The target is an ArsR family transcriptional regulator from Desulfovibrionaceae.

Target sequence: MHLMEQLAERLKGLSDPTRLRLLALLDCGELCICDLMEALSLPQSKVSRHMSFLKKSGWVTSHRKGKWVYYTLADPDDQLQVAILTTLREYLPNLAVGAEDHERLKQYLKIKNADSCG

Starting nanobody, numbered sequentially along the chain: QVQLVESGGGSVQAGGSLRLSCAASGSTSGLRIMGWFRQAPGKEREGVAALILLIEAPYYADSVKGRFTVSLDNAKNTVYLQMNSLKPEDTALYYCAAGNRFSQDWGNQEDYDYWGQGTQVTVSA

Folding the sequences together gives this model.
């Protein structure tokens, strides 16, 4: 089943605590790798690996603005992906680790250099 | 659909204060950014302040930093702009705007999906 295989691969993208935390952060909007690293308190290599997985499974997308790459949640392809994403966006902020990630992101964005991802 | 209603505009002497309100109604659960723009006569509309709603992280134009404060009353789906130490150059039509996604270029009007009709702020010398 090609469609069943696509669904399975998409769901594998979500089967990891770090990737769920990344989705909850990107629900705020457009973020670069440094924003994600600071919010999660994780090194770049870990964040990049998980972001690649999320891109391949269709949950995030990226674009270049100047010399930096920024990430957003991908626009959902179908009604099932819409439903999954909608549910996650309502649920994940209620978890304690998600709230802690959001607070770290808020504090980092307040002091971040406007022209820098780093 | 989201409707935005601004209030709180008016006339004030230089050095005075005003507080603008923007109440959001309709399908608001998807909103992620709300902000304030202004347009003075003969000028382009420019970003003044914005707030990432999920984390309440504020952004300000350099010209208003330290004088203006943006805040959220989440229970009322209302964003405020407290404007202190007003100057004649703050005279403009002030618009509330909202979008379903925060962009790092928070002052880019194209990233906002919904707009209010505007409220006039006039600051006399």
């Amino acid at each position: 089943m090609h469609l069943m295989e696509q669904l399975a691969e998409r769901l594998k993208g979500l089967s990891d605590p770090t990737r769920l935390r990344l989705l909850a952060l990107l629900d705020c909007g457009e973020l670069c790798i440094c924003d994600l690293m600071e919010a999660l308190s994780l090194p770049q290599s870990k964040v990049s690996r998980h972001m690649s997985f999320l891109k391949k499974s269709g949950w995030v997308t990226s674009h270049r603005k100047g010399k930096w790459v920024y990430y957003t949640l991908a626009d959902p392809d179908d009604q099932l992906q819409v439903a999954i994403l909608t549910t996650l966006r309502e649920y994940l902020p209620n978890l304690a680790v998600g709230a802690e990630d959001h607070e770290r992101l808020k504090q980092y964005l307040k002091i971040k250099n406007a022209d820098s991802c780093g | 659909q989201v409707q935005l209603v601004e209030s709180g505009g008016g006339s004030v002497q230089a050095g005075g204060s005003l507080r603008l309100s923007c109440a959001a109604s309709g399908s608001t659960s998807g909103l992620r950014i709300m902000g304030w723009f202004r347009q003075a006569p003969g000028k382009e509309r420019e970003g003044v302040a914005a707030l990432i709603l999920l984390i309440e992280a504020p952004y300000y134009a350099d010209s208003v930093k330290g004088r203006f404060t943006v805040s959220l009353d989440n229970a009322k789906n209302t964003v405020y702009l407290q404007m202190n130490s007003l100057k004649p150059e703050d005279t403009a039509l002030y618009y509330c705007a909202a979008g379903n996604r925060f962009s790092q270029d928070w002052g880019n009007q194209e990233d906002y999906d919904y707009w209010g009709q505007g409220t006039q702020v006039t600051v006399s010398a």

All structures and binding outcomes described here come from computational prediction, and none has been measured.

The binder is first changed by L54N, in CDR2, and the predicted consequence is impaired binding. Leucine rests against the target's helical residues D27 and C28. Asparagine keeps the C28 contact and forms a hydrogen bond to D27, while the binder's R32 and F102 pick up contacts with C28 and F102 leaves the target's G29. The new polar bond apparently does not repay the loss of a nonpolar side chain, and the starting design remains the current lead.

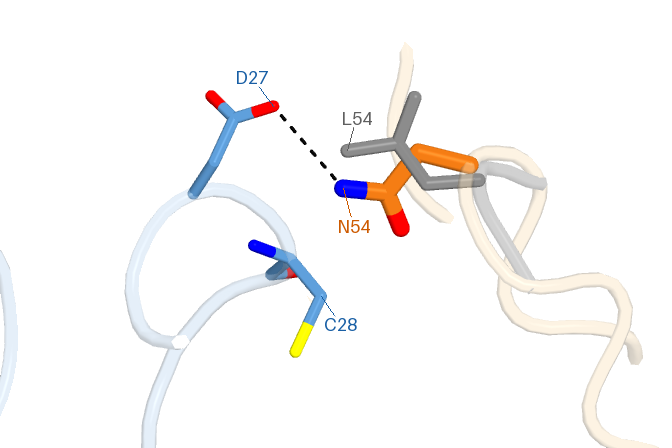
L54N beside the target's D27 and C28, with the old side chain in gray, the new one in orange and target residues in blue. Each close-up shows one of several predicted models, with close polar atoms joined by dashes; only those that persist from model to model count as bonds in the text.

The G30L variant, in CDR1, is predicted to reduce binding relative to the current lead. Glycine has no lasting contact with the target, and leucine only grazes the target's R89. Elsewhere the binder gains contacts with H102 and K112, but its R32 no longer lies against D27, nor its Q104 against E30. The added bulk seems to disturb the neighboring interface while finding little surface of its own.

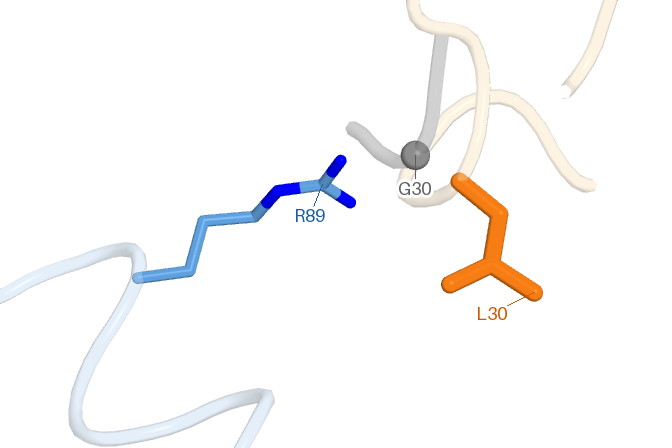
G30L with the target's R89.

For F102W, in CDR3, the computed result is weaker binding. Phenylalanine touches G29 in a target loop and forms a backbone-to-backbone hydrogen bond with E30. Tryptophan preserves both and also reaches the target's L31, but the binder's I55 loses its contact with C28 and Q104 stops nestling against E30. The larger ring may be accommodated at the expense of the fit on either side.

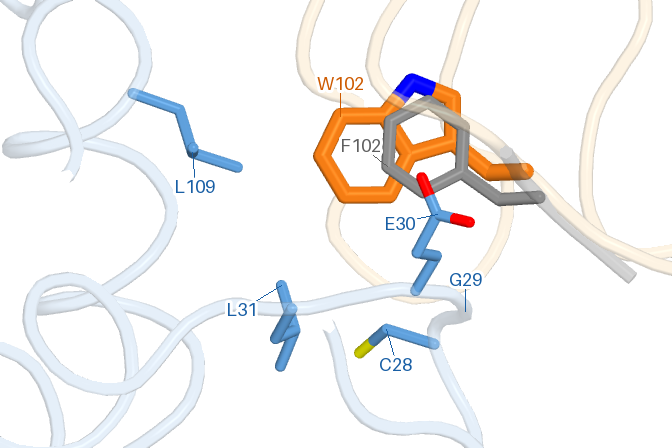
F102W with the target's C28, G29, E30, L31 and L109.

Following Y59K, in CDR2, the binder is expected to bind about as strongly as before. Tyrosine only brushes the target's L109, whereas lysine donates a hydrogen bond to that residue's backbone. Meanwhile the binder's I55 loses contact with C28. The gain and loss may offset each other, and the replacement is not kept.

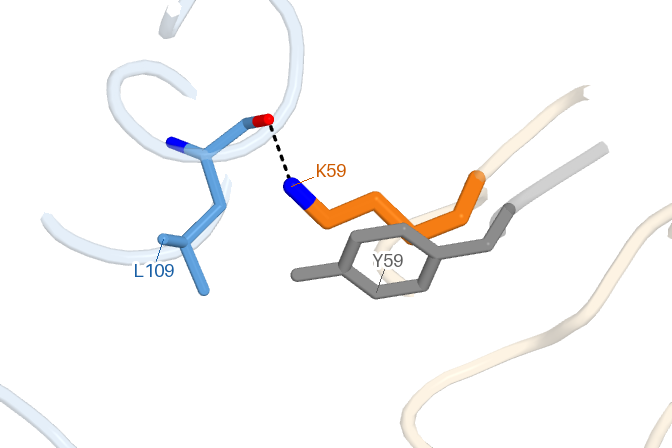
Y59K with the target's L109.

After A57V, also in CDR2, the modelled binder holds the target more tightly than the current lead does. Alanine touches only the target's K106, while valine spans both K106 and L109, roughly a turn apart on the same helix. Its extra methyl groups plausibly cover more nonpolar surface, and they do so without displacing another contact. This variant becomes the current lead.

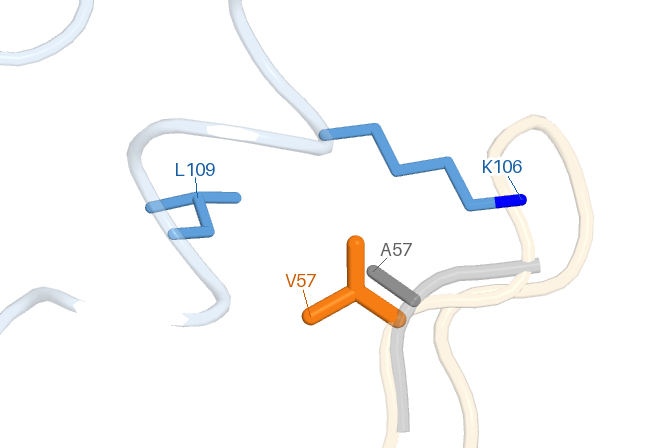
A57V with the target's K106 and L109.

The next replacement is Q104V, in CDR3, and what follows is a predicted enhancement of binding. Valine retains the backbone hydrogen bond to the target's E30 and the close fit against E30 and Y70, giving up the bond that the glutamine side chain makes to the E30 backbone. The binder's neighboring D105 gains a salt bridge with the target's K65. A compact, branched side chain may steady the loop in a shape that allows this charge pair. Q104V joins A57V in the current lead.

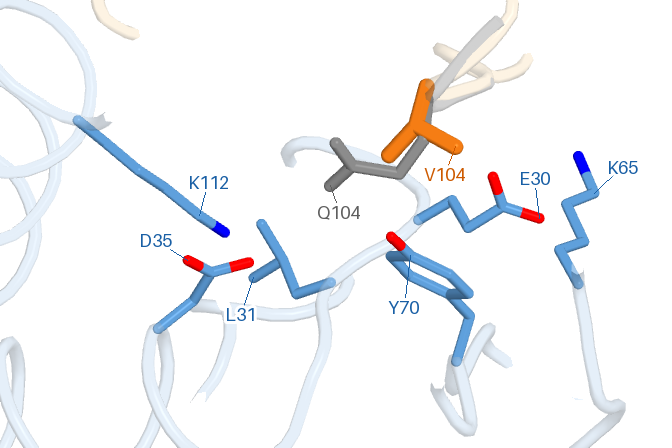
Q104V with the target's E30, L31, D35, K65, Y70 and K112.

Tried again on this new background, F102W sharply reduces predicted binding. Where phenylalanine gives a G29 contact and the backbone bond to the target's E30, the tryptophan variant yields no dependable placement on the target, so its contacts cannot be read. The penalty is greater than before, which suggests that the cost of a replacement depends on the residues around it.

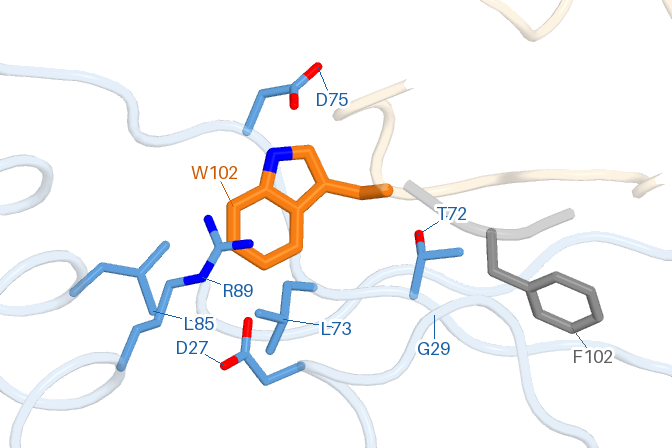
F102W, with the variant laid onto the earlier design's pose, and the target's D27, G29, T72, L73, D75, L85 and R89.

Tighter binding is computed for I33V, in CDR1. Neither isoleucine nor valine makes a persistent contact with the target, and the only change at the interface is that the binder's F102 ceases to touch G29. The contacts do not explain the gain, although an indirect effect on how the binder's loops settle is possible. I33V is carried forward with the two earlier valines.

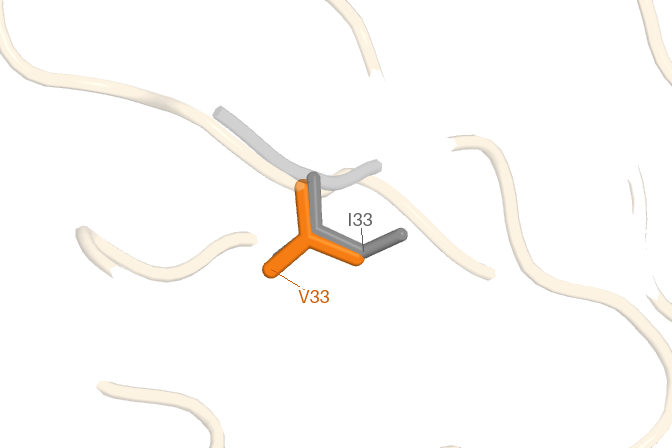
I33V, with no target residue close enough to be drawn.

With L54F, the binder is predicted to bind more weakly. Leucine covers the target's D27 and C28, but phenylalanine leaves both and lies against the target's P93 and H102 instead. Nonpolar character alone is evidently insufficient here: the ring seems to be the wrong size or shape for the place leucine occupies.

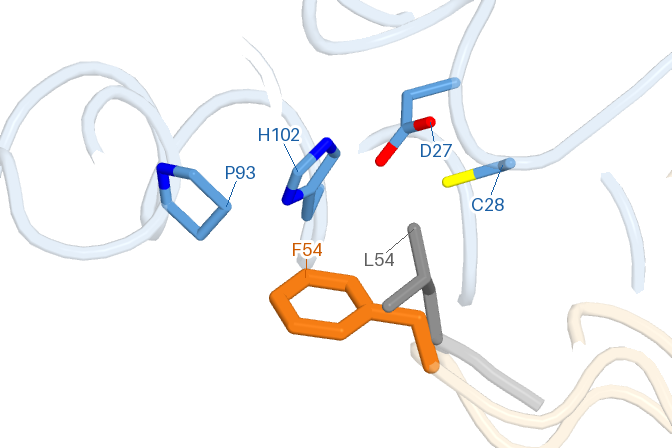
L54F with the target's D27, C28, P93 and H102.

After V104E, the predicted hold on the target is far looser than that of the current lead. Glutamate keeps the backbone bond to the target's E30 and the contact with Y70, but loses the snug fit against E30 and brings a negative charge close to the target's D35. The salt bridge from the binder's D105 to K65 disappears, although S103 gains a hydrogen bond to E30. Repulsion in this acidic neighborhood is a likely cause, consistent with neutral glutamine and valine both faring better.

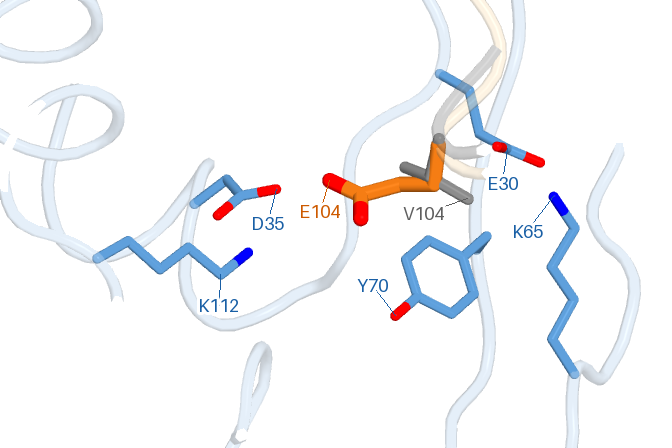
V104E with the target's E30, D35, K65, Y70 and K112.

Changing the binder by I52W, in CDR2, impairs predicted binding. Isoleucine touches the target's C28, and tryptophan extends across C28, G29 and E30, but the whole binder shifts. Its Y59 now meets G29 and the E30 backbone, and its R32 comes against R89. In exchange, R32 loses its close fit and backbone hydrogen bond at D27, and L54 also leaves D27. The large ring appears to lever the binder away from a more useful set of contacts.

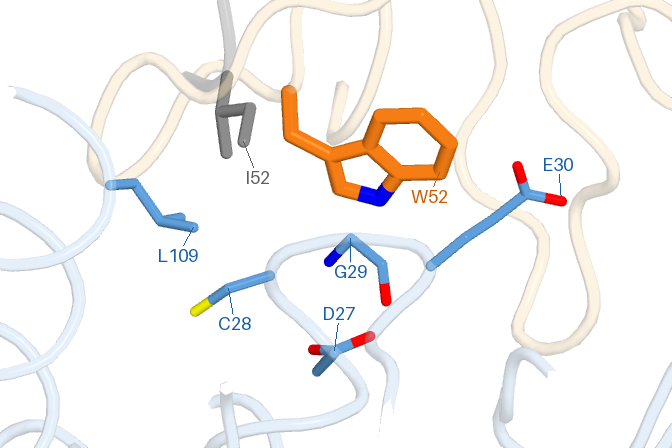
I52W with the target's D27, C28, G29, E30 and L109.

The E56Q variant, in CDR2, does essentially nothing to predicted binding. Glutamate and glutamine alike make only glancing contact with the target's K106 and K110. An acid near two lysines might look valuable, but removing the charge has no clear cost, suggesting that it forms no important pair. The current lead keeps E56.

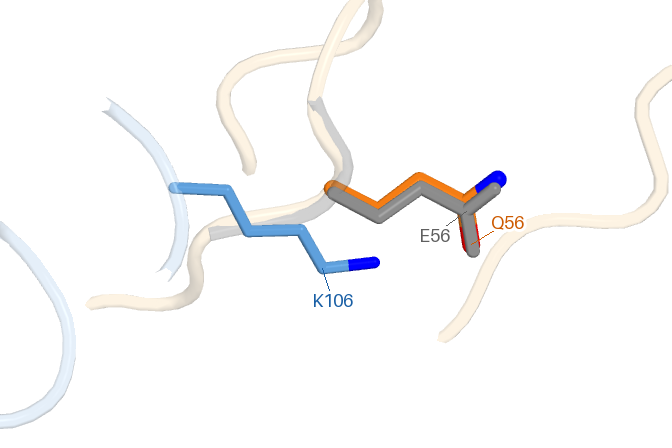
E56Q with the target's K106.

For F102M, the computation gives much weaker binding. Methionine retains the backbone-to-backbone hydrogen bond with the target's E30, which is phenylalanine's only steady contact in the current lead, so the contacts do not account for the drop. The rigid ring may help shape CDR3 in a way that a flexible side chain cannot.

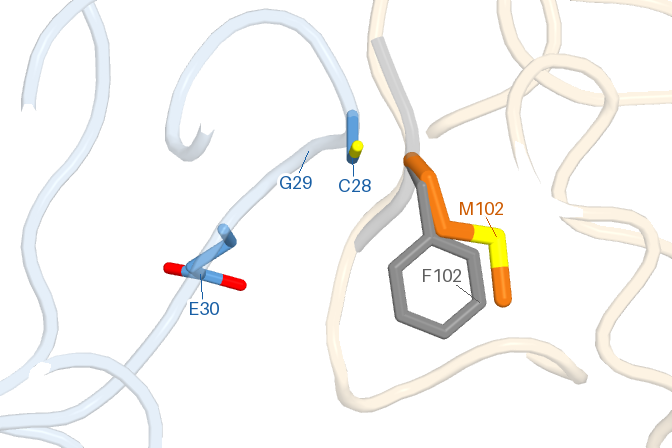
F102M with the target's C28, G29 and E30.

Following I52G, the binder is expected to bind far more weakly. Removing the side chain removes its contact with the target's C28, and the losses spread to all three CDRs: R32 loses its hydrogen bond to the D27 backbone, I55 leaves K106, and R101 leaves T72. New hydrogen bonds from the binder's G30, R32 and N100 to the target's R89 do not compensate. Taken with the tryptophan result, this suggests that position 52 supports the interface best with a side chain of intermediate size.

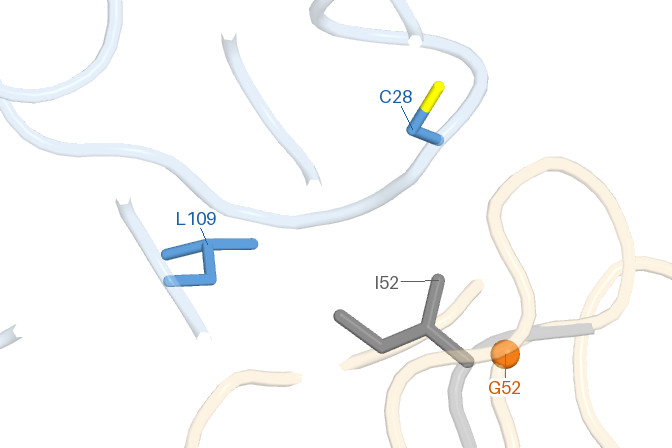
I52G with the target's C28 and L109.

After L54P, the modelled grip on the target is much looser. Proline holds neither of leucine's partners, D27 and C28, and the binder moves to a different position. Its I55 loses side-chain contact with the target's L105 and K106, and V57 leaves L109 for C28. Hydrogen bonds form from the I55 backbone to K106 and from Y59 to the C28 backbone. Proline probably both vacates leucine's place and constrains CDR2, undoing its fit along the target helix.

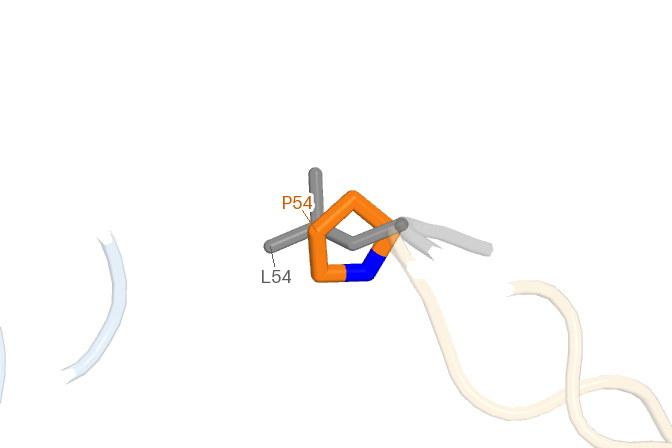
L54P, with the old binder laid onto the new pose and no target residue close enough to be drawn.

The replacement F102D brings a large predicted impairment. The variant has no reliable bound arrangement, so it is unclear whether the backbone bond to the target's E30 survives. Aspartate removes the ring and introduces a negative charge near an acidic target residue. Charge may contribute, but neutral replacements also fare badly here, making the loss of phenylalanine's shape the more general explanation.

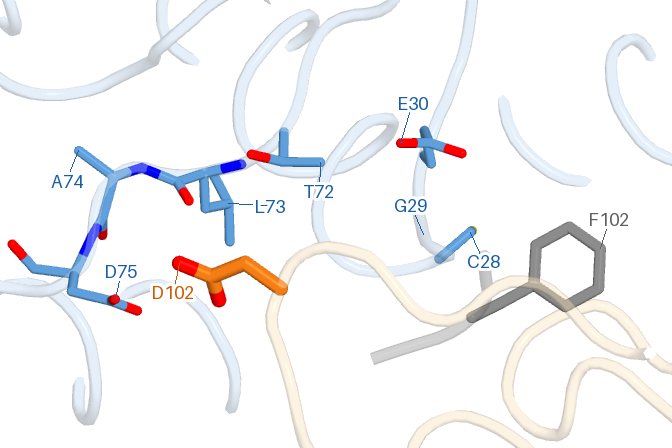
F102D, with the variant laid onto the earlier design's pose, and the target's C28, G29, E30, T72, L73, A74 and D75.

The L54H variant greatly reduces predicted binding. Histidine only skims the target's D27 and loses C28, whereas leucine fits against both. Like asparagine it is polar, and like phenylalanine it is a flat ring. Together with proline, these replacements suggest that the site favors a branched aliphatic side chain with leucine's reach.

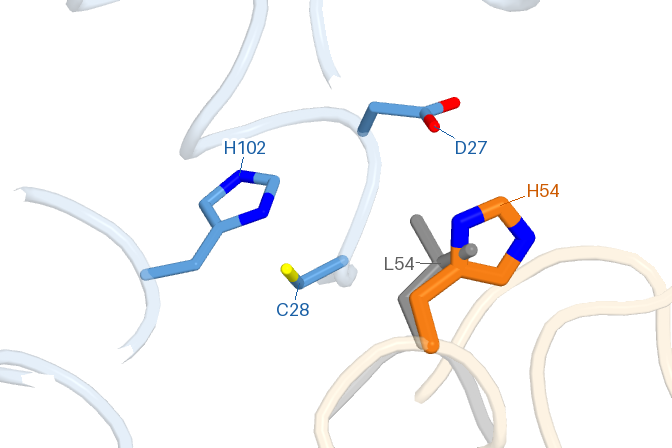
L54H with the target's D27, C28 and H102.

Much weaker binding is computed for F102Y. Tyrosine adds only a hydroxyl group to phenylalanine, yet the well-defined complex, with its backbone bond to the target's E30, gives way to one that cannot be modelled with confidence. No contacts are available to explain this. Since tryptophan, methionine and aspartate also lose ground, the position seems to depend on the particular shape of an unsubstituted phenyl ring.

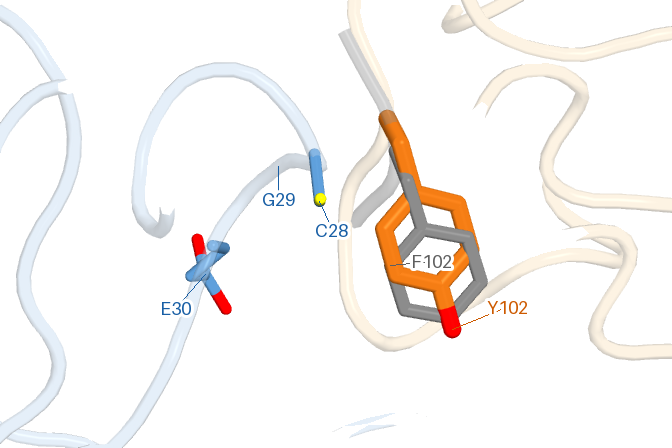
F102Y with the target's C28, G29 and E30.

The best design overall carries I33V, A57V and Q104V. It is predicted to bind far better than the starting nanobody, and its interface is modelled with confidence.

Final sequence: QVQLVESGGGSVQAGGSLRLSCAASGSTSGLRVMGWFRQAPGKEREGVAALILLIEVPYYADSVKGRFTVSLDNAKNTVYLQMNSLKPEDTALYYCAAGNRFSVDWGNQEDYDYWGQGTQVTVSA

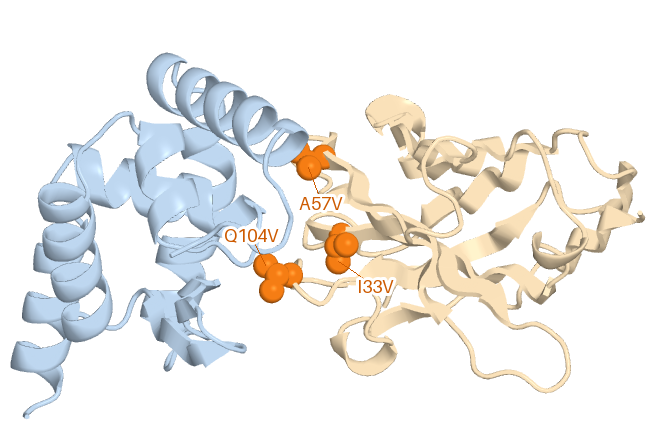
The whole final complex, with the target in pale blue, the binder in pale orange and the side chains that differ from the start as orange spheres.

Against this target, the predictions favor a CDR2 of moderately sized aliphatic side chains. The binder's I52 and L54 cover the target's C28, with L54 also meeting D27. I55 bridges C28 and the helix bearing H102, L105 and K106, and V57 extends that coverage to L109. In CDR1, R32 forms a salt bridge and a hydrogen bond with the target's D27, while glycine is preferred to leucine at position 30 and valine to isoleucine at 33.

In CDR3, the predictions favor phenylalanine at 102 and a compact, uncharged valine at 104, both bonded through their backbones to the target's E30, with the valine also resting against Y70. Polar contacts flank them: the binder's R101 meets the target's T72, the L73 backbone and D75, and its S103 and D105 engage K65. These flanking residues, like R32 and I55, are not themselves varied, so their importance is inferred from the modelled structure.

The predictions disfavor a very large or absent side chain at binder position 52, polar residues, aromatic rings or proline at 54, every tested substitute for F102, and a negative charge at 104. The replacements tried at 56 and 59 make little difference. Added bulk or a new hydrogen bond tends not to pay when it displaces existing contacts around the target's D27, C28 and E30.